# Design review: a minibinder for a gammaproteobacterial WGR domain protein

The target is a WGR domain-containing protein from Gammaproteobacteria, and the sequence used here may be one domain of it.

Target sequence: MADKLIHEWYLEHCNAAENKNKFYEIMIWERGGKFYIARRYGRIGNNTKAKEIAEFEQFLSAEVKAQELVSAKQFSRKDRYTPVRNIRHNEPNVLTKSAKPQPKKPSKPAAPRKAEVSETDFWSGMVLA

The site centres on a helix and the basic loop that follows it. The binder is a helical miniprotein of 77 residues.

Starting design: SRELRAILMAQIKVVELRIRNMTAFLNGEPSPEEAEEEEGGGEPRMELSEEVIMETMMGVAFLRRRRAMLMIMYRNA

Modelled complex:
């Protein structure tokens, strides 16, 4: 049960006039075929422990959530953080499942990819005005 | 291209959330993702310089074009 660190975002907000010197770190970890987001924050130099805040079946879902959290800090009117590190530590198992796999196949190399035809499968919340 | 469409959709979602956060930033509003457990509690308004405003508006315009291109690629995937 070894967790694998996939991606790390680390941001800082430093404002000497307001005595602010803090960091915000978002990580995606892979664990048992799933992905979770760990968050750590506090004053720079503190050994704050990371805390799991969300879990996803798919890497792409975890990545969207992580980017959401990072973007919110990067564009905060309260304390605007600046990116310092953005590191891919390991490659995730992305989109390797078959379409709607009924069974989970632990064998097999990465699930087959398919350059399918059209985009008919998707009608997301794309707001089309 | 099921795999490609999923990747493109994730990229579209990231662009959309950045536009939303940048727009909220320009409007002086907190983003929906701002959590209270950390630096919360401060006043939500920080004054923005003209330079920051212009750069952010240009970034939004760029991201809107990027989103349109990603949508075309998604439709054609």
């Amino acid at each position: 049960m070894a967790d694998k660190l996939i991606h790390e975002w680390y941001l800082e907000h430093c404002n000497a006039a307001e005595n602010k010197n803090k960091f915000y770190e978002i990580m995606i970890w892979e664990r048992g075929g799933k992905f979770y987001i760990a968050r750590r924050y506090g004053r720079i130099g503190n050994n704050t422990k990371a805390k799991e805040i969300a879990e996803f079946e798919q890497f792409l879902s975890a990545e969207v959530k992580a980017q959401e959290l990072v973007s919110a800090k990067q564009f905060s009117r309260k304390d605007r953080y600046t990116p310092v590190r953005n590191i891919r530590h390991n490659e995730p198992n992305v989109l390797t499942k078959s379409a709607k796999p009924q069974p989970k196949k632990p064998s097999k190399p990465a699930a087959p990819r398919k350059a399918e035809v059209s985009e008919t499968d998707f009608w997301s919340g794309m707001v089309l005005a | 291209s099921r795999e490609l469409r999923a990747i493109l959709m994730a990229q579209i979602k990231v662009v959309e959330l950045r536009i939303r956060n940048m727009t909220a930033f320009l409007n002086g509003e907190p983003s929906p993702e701002e959590a209270e457990e950390e630096e919360g509690g401060g006043e939500p308004r920080m004054e923005l310089s003209e330079e920051v405003i212009m750069e952010t508006m240009m970034g939004v315009a760029f991201l809107r074009r990027r989103r349109a291109m990603l949508m075309i690629m998604y439709r054609n995937a």

At the start, binder helix 1 runs along the target helix from Leu60 past Ser71 and reaches the loop bearing Phe75, Ser76, Arg77 and Arg80. Binder helix 2 and the loop after it add contacts nearby. All structures and binding effects here are computed, not measured. Each candidate is compared with the incumbent, the best design so far.

## 1. Ile7→Val + Glu34→Tyr

Binder Ile7, in helix 1, rests on target Leu95, and binder Glu34, in helix 2, hydrogen-bonds to target Ser76. Engineered into the incumbent, the pair is predicted to loosen binding, so the starting design stays.

The candidate cannot be placed reliably on the target. A smaller hydrophobic side chain or the loss of an acid beside a basic loop could be responsible, but the two effects cannot be separated.

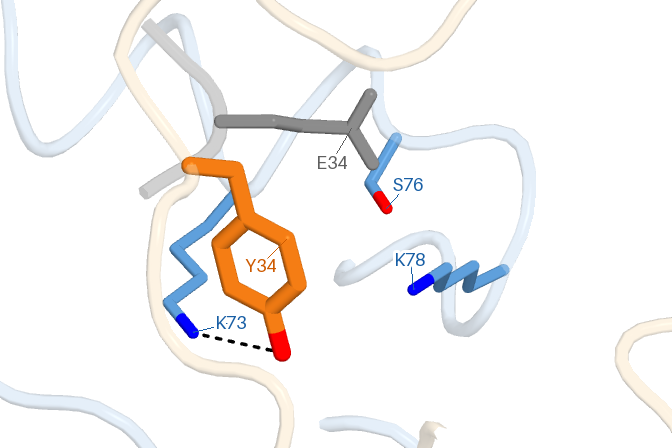
Glu34→Tyr with target Lys73, Ser76 and Lys78, with the old side chain in gray, the new one in orange and target residues in blue. In every panel, a dashed line is a polar contact in that particular model; only those that persist from model to model count as bonds in the text.

## 2. Lys13→Pro

Binder Lys13 sits midway along helix 1, against target Val64. Judged against the incumbent, this candidate's predicted hold is far looser, and it is dropped.

No dependable binding geometry emerges. Proline lacks the amide hydrogen that a helix needs, so it probably distorts the main binding helix.

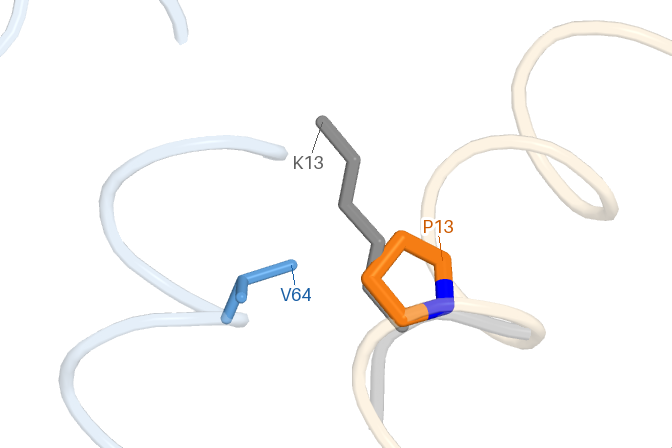
Lys13→Pro laid onto the earlier pose, with target Val64.

## 3. Pro44→Trp

Binder Pro44, in the loop after helix 2, only grazes target Arg77 and Lys78. Swap in tryptophan and the design is predicted to bind more strongly, becoming the incumbent.

The binder shifts, and Trp44 lies against target Lys78. An indole ring suits a lysine's long carbon chain and positive tip, although removing proline may also help by freeing the loop.

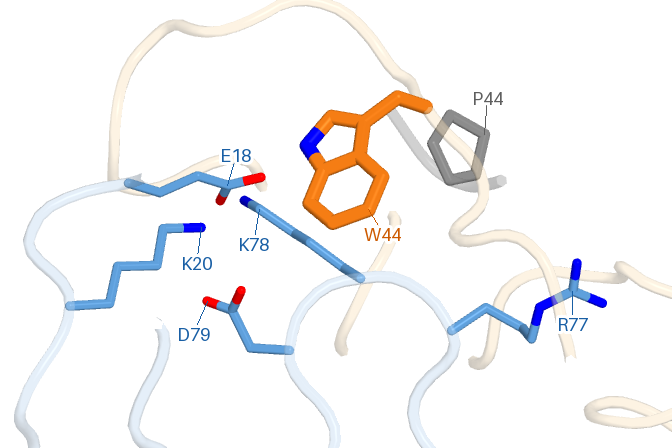
Pro44→Trp with target Glu18, Lys20, Arg77, Lys78 and Asp79, the old binder laid onto the new pose.

## 4. Phe25→Asp

Binder Phe25, late in helix 1, nestles against target Phe75, Ser76, Arg77 and Arg80, with a backbone hydrogen bond to Arg77. Built into the incumbent, aspartate is predicted to loosen binding greatly, and Phe25 stays.

The modelled complex is too uncertain to show new contacts. An acid might seem a good partner for two arginines, but it apparently cannot replace the ring's broad packing surface.

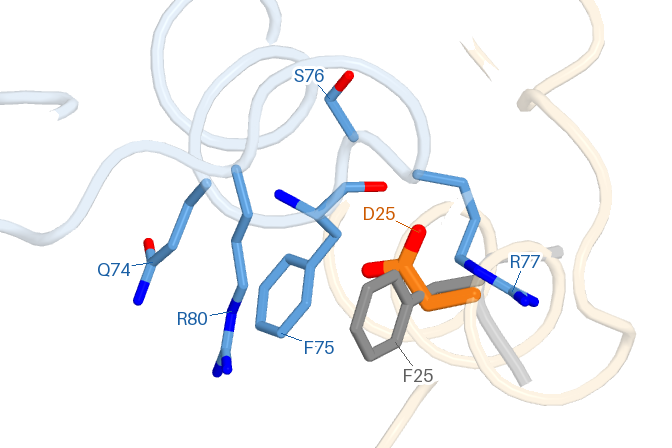
Phe25→Asp laid onto the earlier pose, with target Gln74, Phe75, Ser76, Arg77 and Arg80.

## 5. Ala6→Gly + Phe25→Glu

In binder helix 1, Ala6 brushes target Leu60, while Phe25 sits against the target's basic loop. This candidate's computed grip is far looser than the incumbent's, and neither change is kept.

Again there is no trustworthy placement. Glycine may destabilize the helix, so glutamate cannot take all the blame, but the result fits candidate 4 in suggesting that an acid is a poor substitute for this ring.

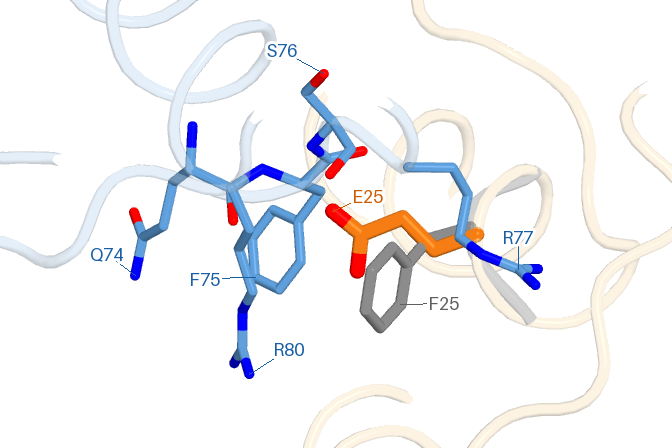
Phe25→Glu laid onto the earlier pose, with target Gln74, Phe75, Ser76, Arg77 and Arg80.

## 6. Arg18→Trp

Binder Arg18, in helix 1, hydrogen-bonds to target Gln74. Put tryptophan there and the design ends up a far stronger predicted binder. The incumbent now carries Trp18 and Trp44.

Trp18 hydrogen-bonds to target Gln67 and fits against Val70, Ser71, Gln74, Phe75 and Trp123. The indole probably suits this partly aromatic, partly polar patch because it offers both a wide flat face and a hydrogen-bond donor. The gain comes even though the binder moves and Trp44 leaves target Lys78.

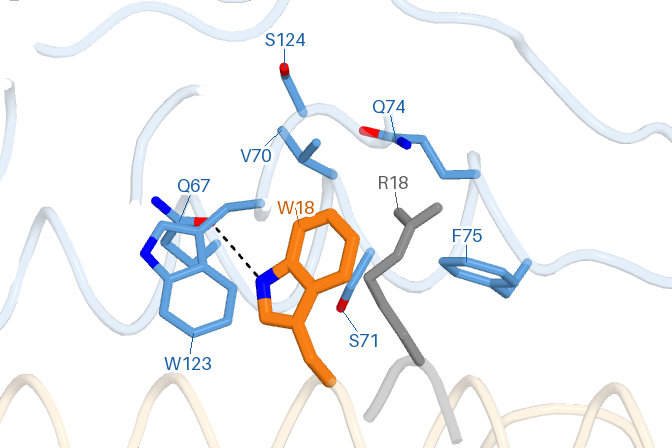
Arg18→Trp with target Gln67, Val70, Ser71, Gln74, Phe75 and Trp123.

## 7. Glu3→Lys

Binder Glu3, at the start of helix 1, has no steady target contact in the incumbent. The charge reversal is predicted to preserve binding and is not carried forward.

Lys3 only skims target Val94 and Gln102, while the pose shifts and binder Trp44 regains target Lys78. Charge seems to matter little at this edge of the interface.

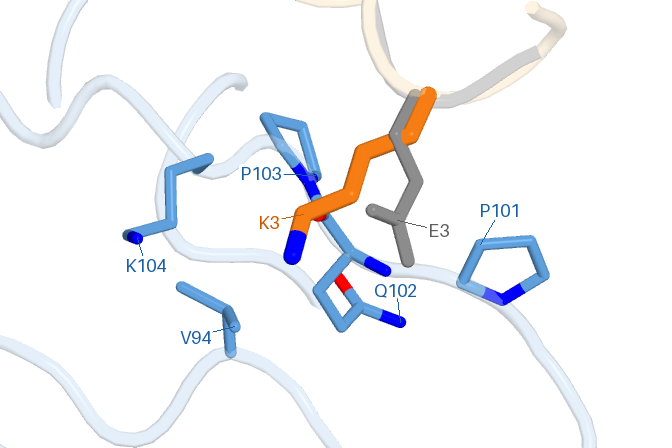
Glu3→Lys with target Val94, Pro101, Gln102, Pro103 and Lys104, the old binder laid onto the new pose.

## 8. Met46→Ile

Binder Met46, a loop residue, lies against target Arg77 and Arg80 and has backbone hydrogen bonding to Arg77. With isoleucine, the modelled hold is neither firmer nor looser, so Met46 stays.

Ile46 still touches target Arg77 but loses the hydrogen bonding and the Arg80 contact. The contacts do not explain why this costs so little.

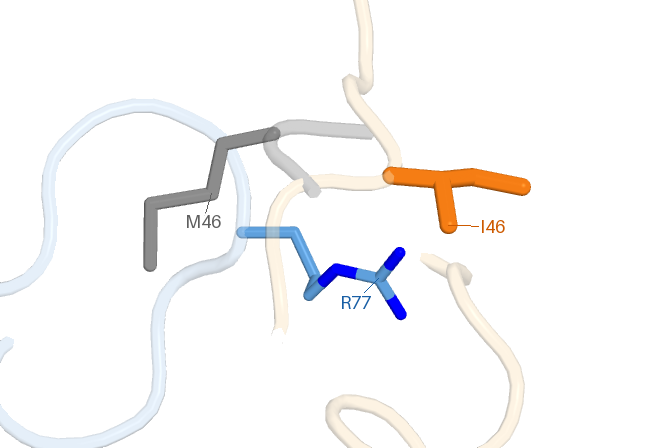
Met46→Ile with target Arg77, the old binder laid onto the new pose.

## 9. Trp18→Leu

Binder Trp18 hydrogen-bonds to target Gln67 and covers the patch around Phe75 and Trp123. Swap in leucine and predicted binding is weaker, so the incumbent stands.

Leu18 only just reaches target Ser71 and Phe75, and binder Asn21 loses its packing against Ser71. New contacts from binder Trp44 to target Lys78 and binder Val52 to target Arg80 do not compensate. Hydrophobicity alone appears insufficient without the indole's size or hydrogen bond.

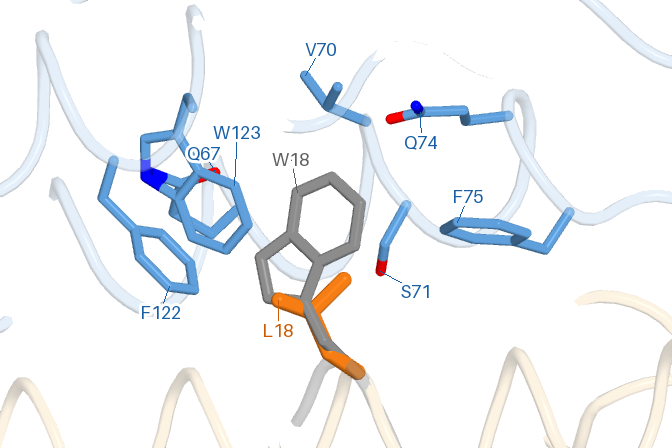
Trp18→Leu with target Gln67, Val70, Ser71, Gln74, Phe75 and Trp123.

## 10. Ala10→Phe

Binder Ala10, in helix 1, sits against target Leu60. Introduced into the incumbent, phenylalanine is predicted to loosen binding, and alanine stays.

Phe10 touches target Val64 as well as Leu60, and binder Trp44 regains target Lys78, so the contacts do not account for the decline. A bulky ring may fit awkwardly where the helices approach each other.

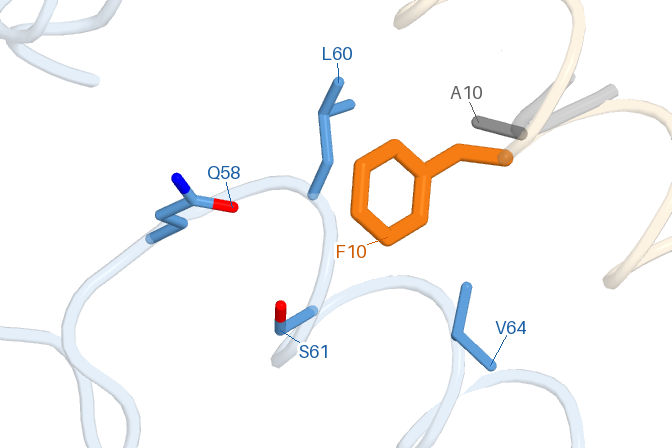
Ala10→Phe with target Gln58, Leu60, Ser61 and Val64.

## 11. Trp18→His

Binder Trp18 spans the target surface from Gln67 to Phe75 and Trp123. Set against the incumbent, the histidine candidate has a looser predicted hold and is discarded.

His18 touches and hydrogen-bonds to target Ser71 alone. The pose shifts, and binder Lys13, Asn21 and Met46 lose their packing against target Val64, Ser71 and Arg80, respectively. Histidine is aromatic and can hydrogen-bond, but it is probably too small to bridge the patch.

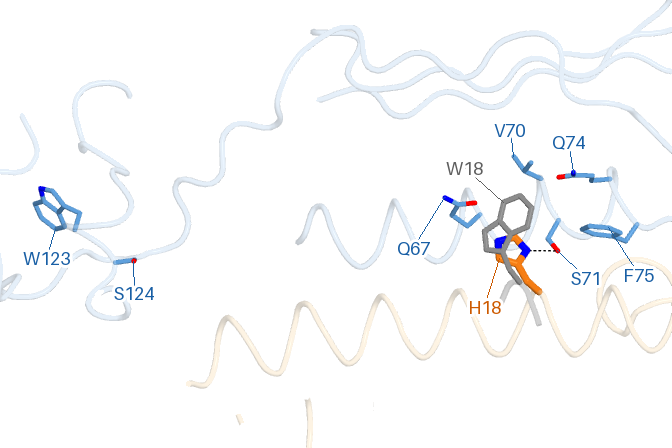
Trp18→His with target Gln67, Val70, Ser71, Gln74, Phe75 and Trp123.

## 12. Val14→Ile + Leu17→Val

In helix 1, binder Val14 contacts target Val64, Gln67 and Trp123, and binder Leu17 contacts target Val64 and Glu68. Make both changes and the design is predicted to bind more strongly. They join Trp18 and Trp44 in the incumbent.

In a shifted pose, Ile14 meets target Glu63, Val64 and Gln67, while Val17 keeps only Glu68. Binder Trp44 returns to target Lys78, and binder Arg20 loses a salt bridge to target Glu68. Moving bulk between neighbouring turns may seat the helix better, but neither change can be credited alone.

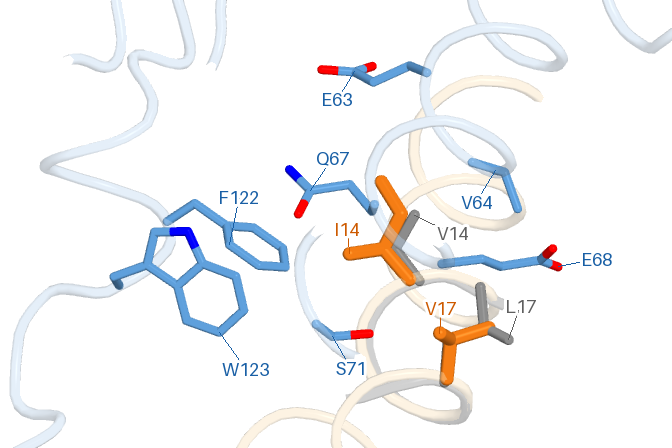
Val14→Ile + Leu17→Val with target Glu63, Val64, Gln67, Glu68 and Trp123.

## 13. Phe62→Tyr

Binder Phe62, in helix 3, leans on target Met126. In the incumbent, tyrosine is expected to preserve binding, and it is not adopted.

Tyr62 keeps target Met126 and adds Gly125. The shared ring probably does the useful work, with little help from the hydroxyl.

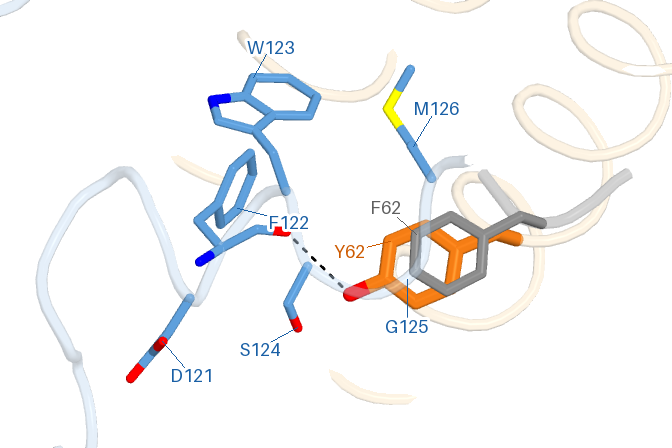
Phe62→Tyr with target Asp121 through Met126.

## 14. Arg66→Asn

Binder Arg66, also in helix 3, hydrogen-bonds to the backbone of target Ser124. The candidate's computed hold is about as firm as the incumbent's, so Arg66 stays.

Asn66 makes only glancing contact with target Val117 and Phe122. The pose shifts, and binder Leu63 parts from target Met126. These contacts with the target's C-terminal stretch therefore seem to contribute little.

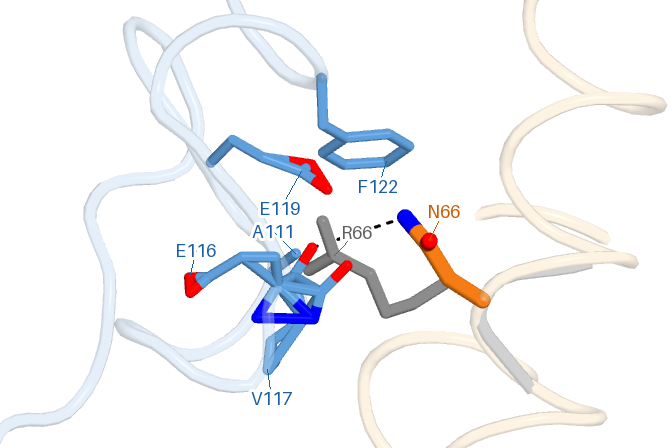
Arg66→Asn with target Ala111, Glu116, Val117, Glu119 and Phe122, the old binder laid onto the new pose.

## 15. Leu26→Val

Binder Leu26, at the end of helix 1, scarcely reaches target Arg77. Swap in valine and the design is predicted to bind much like the incumbent, which is retained.

Val26 gains a backbone hydrogen bond to target Arg77 without evident benefit. Neither side chain packs appreciably on the target, which may explain the tolerance.

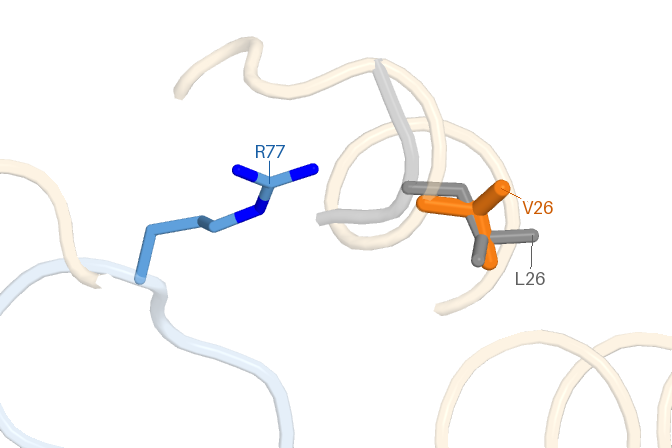
Leu26→Val with target Arg77.

## 16. Glu34→Asp

Binder Glu34 touches and hydrogen-bonds to target Ser76. Engineered into the incumbent, the shorter acid leaves predicted binding about the same and is not kept.

Asp34 retains the hydrogen bond and meets target Lys78. Binder Arg20 and Asn21 gain contacts around target Glu68 and Ala72, while binder Glu33 and Trp44 lose theirs with target Glu68 and Lys78. The exchanges may cancel out, and either acid appears to serve here.

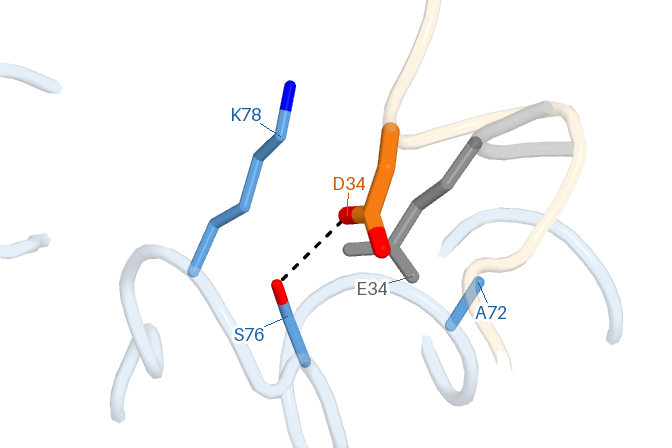
Glu34→Asp with target Ala72, Ser76 and Lys78.

## 17. Trp18→Arg

Binder Trp18 still hydrogen-bonds to target Gln67 and contacts Val70, Ser71, Gln74, Phe75 and Trp123. With the original arginine restored, the predicted hold is far looser than the incumbent's, and Trp18 stays.

Arg18 merely grazes target Gln67 and Ser71. The pose shifts, and binder Met46, Thr56 and Leu63 lose their packing against target Arg77, Phe75 and Met126, respectively. A flexible, charged chain apparently cannot cover this patch, and the distant losses suggest that the indole helps position the whole binder.

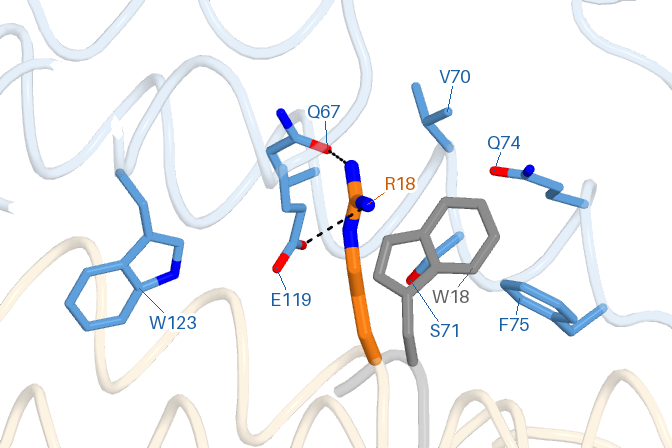
Trp18→Arg with target Gln67, Val70, Ser71, Gln74, Phe75 and Trp123.

## The best design and what the target wants

The best design is candidate 12, carrying Val14→Ile + Leu17→Val + Arg18→Trp + Pro44→Trp. It is predicted to bind far better than the start, and its interface is modelled with confidence.

Final sequence: SRELRAILMAQIKIVEVWIRNMTAFLNGEPSPEEAEEEEGGGEWRMELSEEVIMETMMGVAFLRRRRAMLMIMYRNA

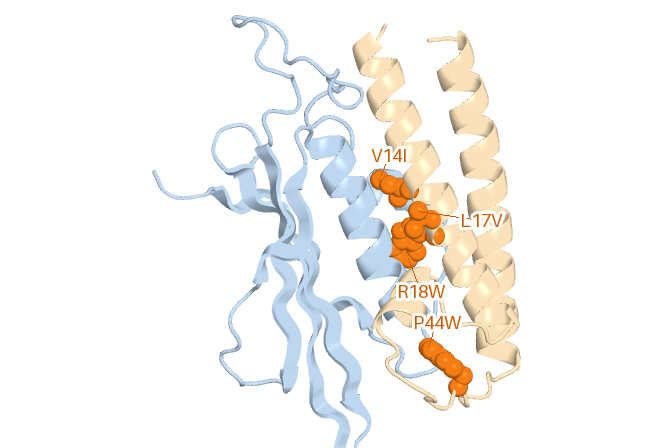
The final complex, with the target in pale blue, the binder in pale orange and side chains that differ from the start as orange spheres.

The predictions favor an unbroken helix 1 carrying two aromatic anchors. Binder position 18 wants tryptophan, which reaches target Gln67, Phe75 and Trp123 together and outperforms leucine, histidine and arginine. Position 25 favors phenylalanine against the target's basic loop, although only acids are tested in its place.

In support, the predictions favor a small alanine at binder position 10 and the pairing of isoleucine at 14 with valine at 17. Tryptophan is preferred to proline at 44, though its contact with target Lys78 comes and goes. Either acid suits position 34, and positions 3, 26, 46, 62 and 66 each tolerate the one substitution tried.

On this computed evidence, the things to avoid in the binder are proline within helix 1, a bulky ring at 10, Ile7→Val together with Glu34→Tyr, an acid at 25, and a smaller or more flexible side chain in place of Trp18.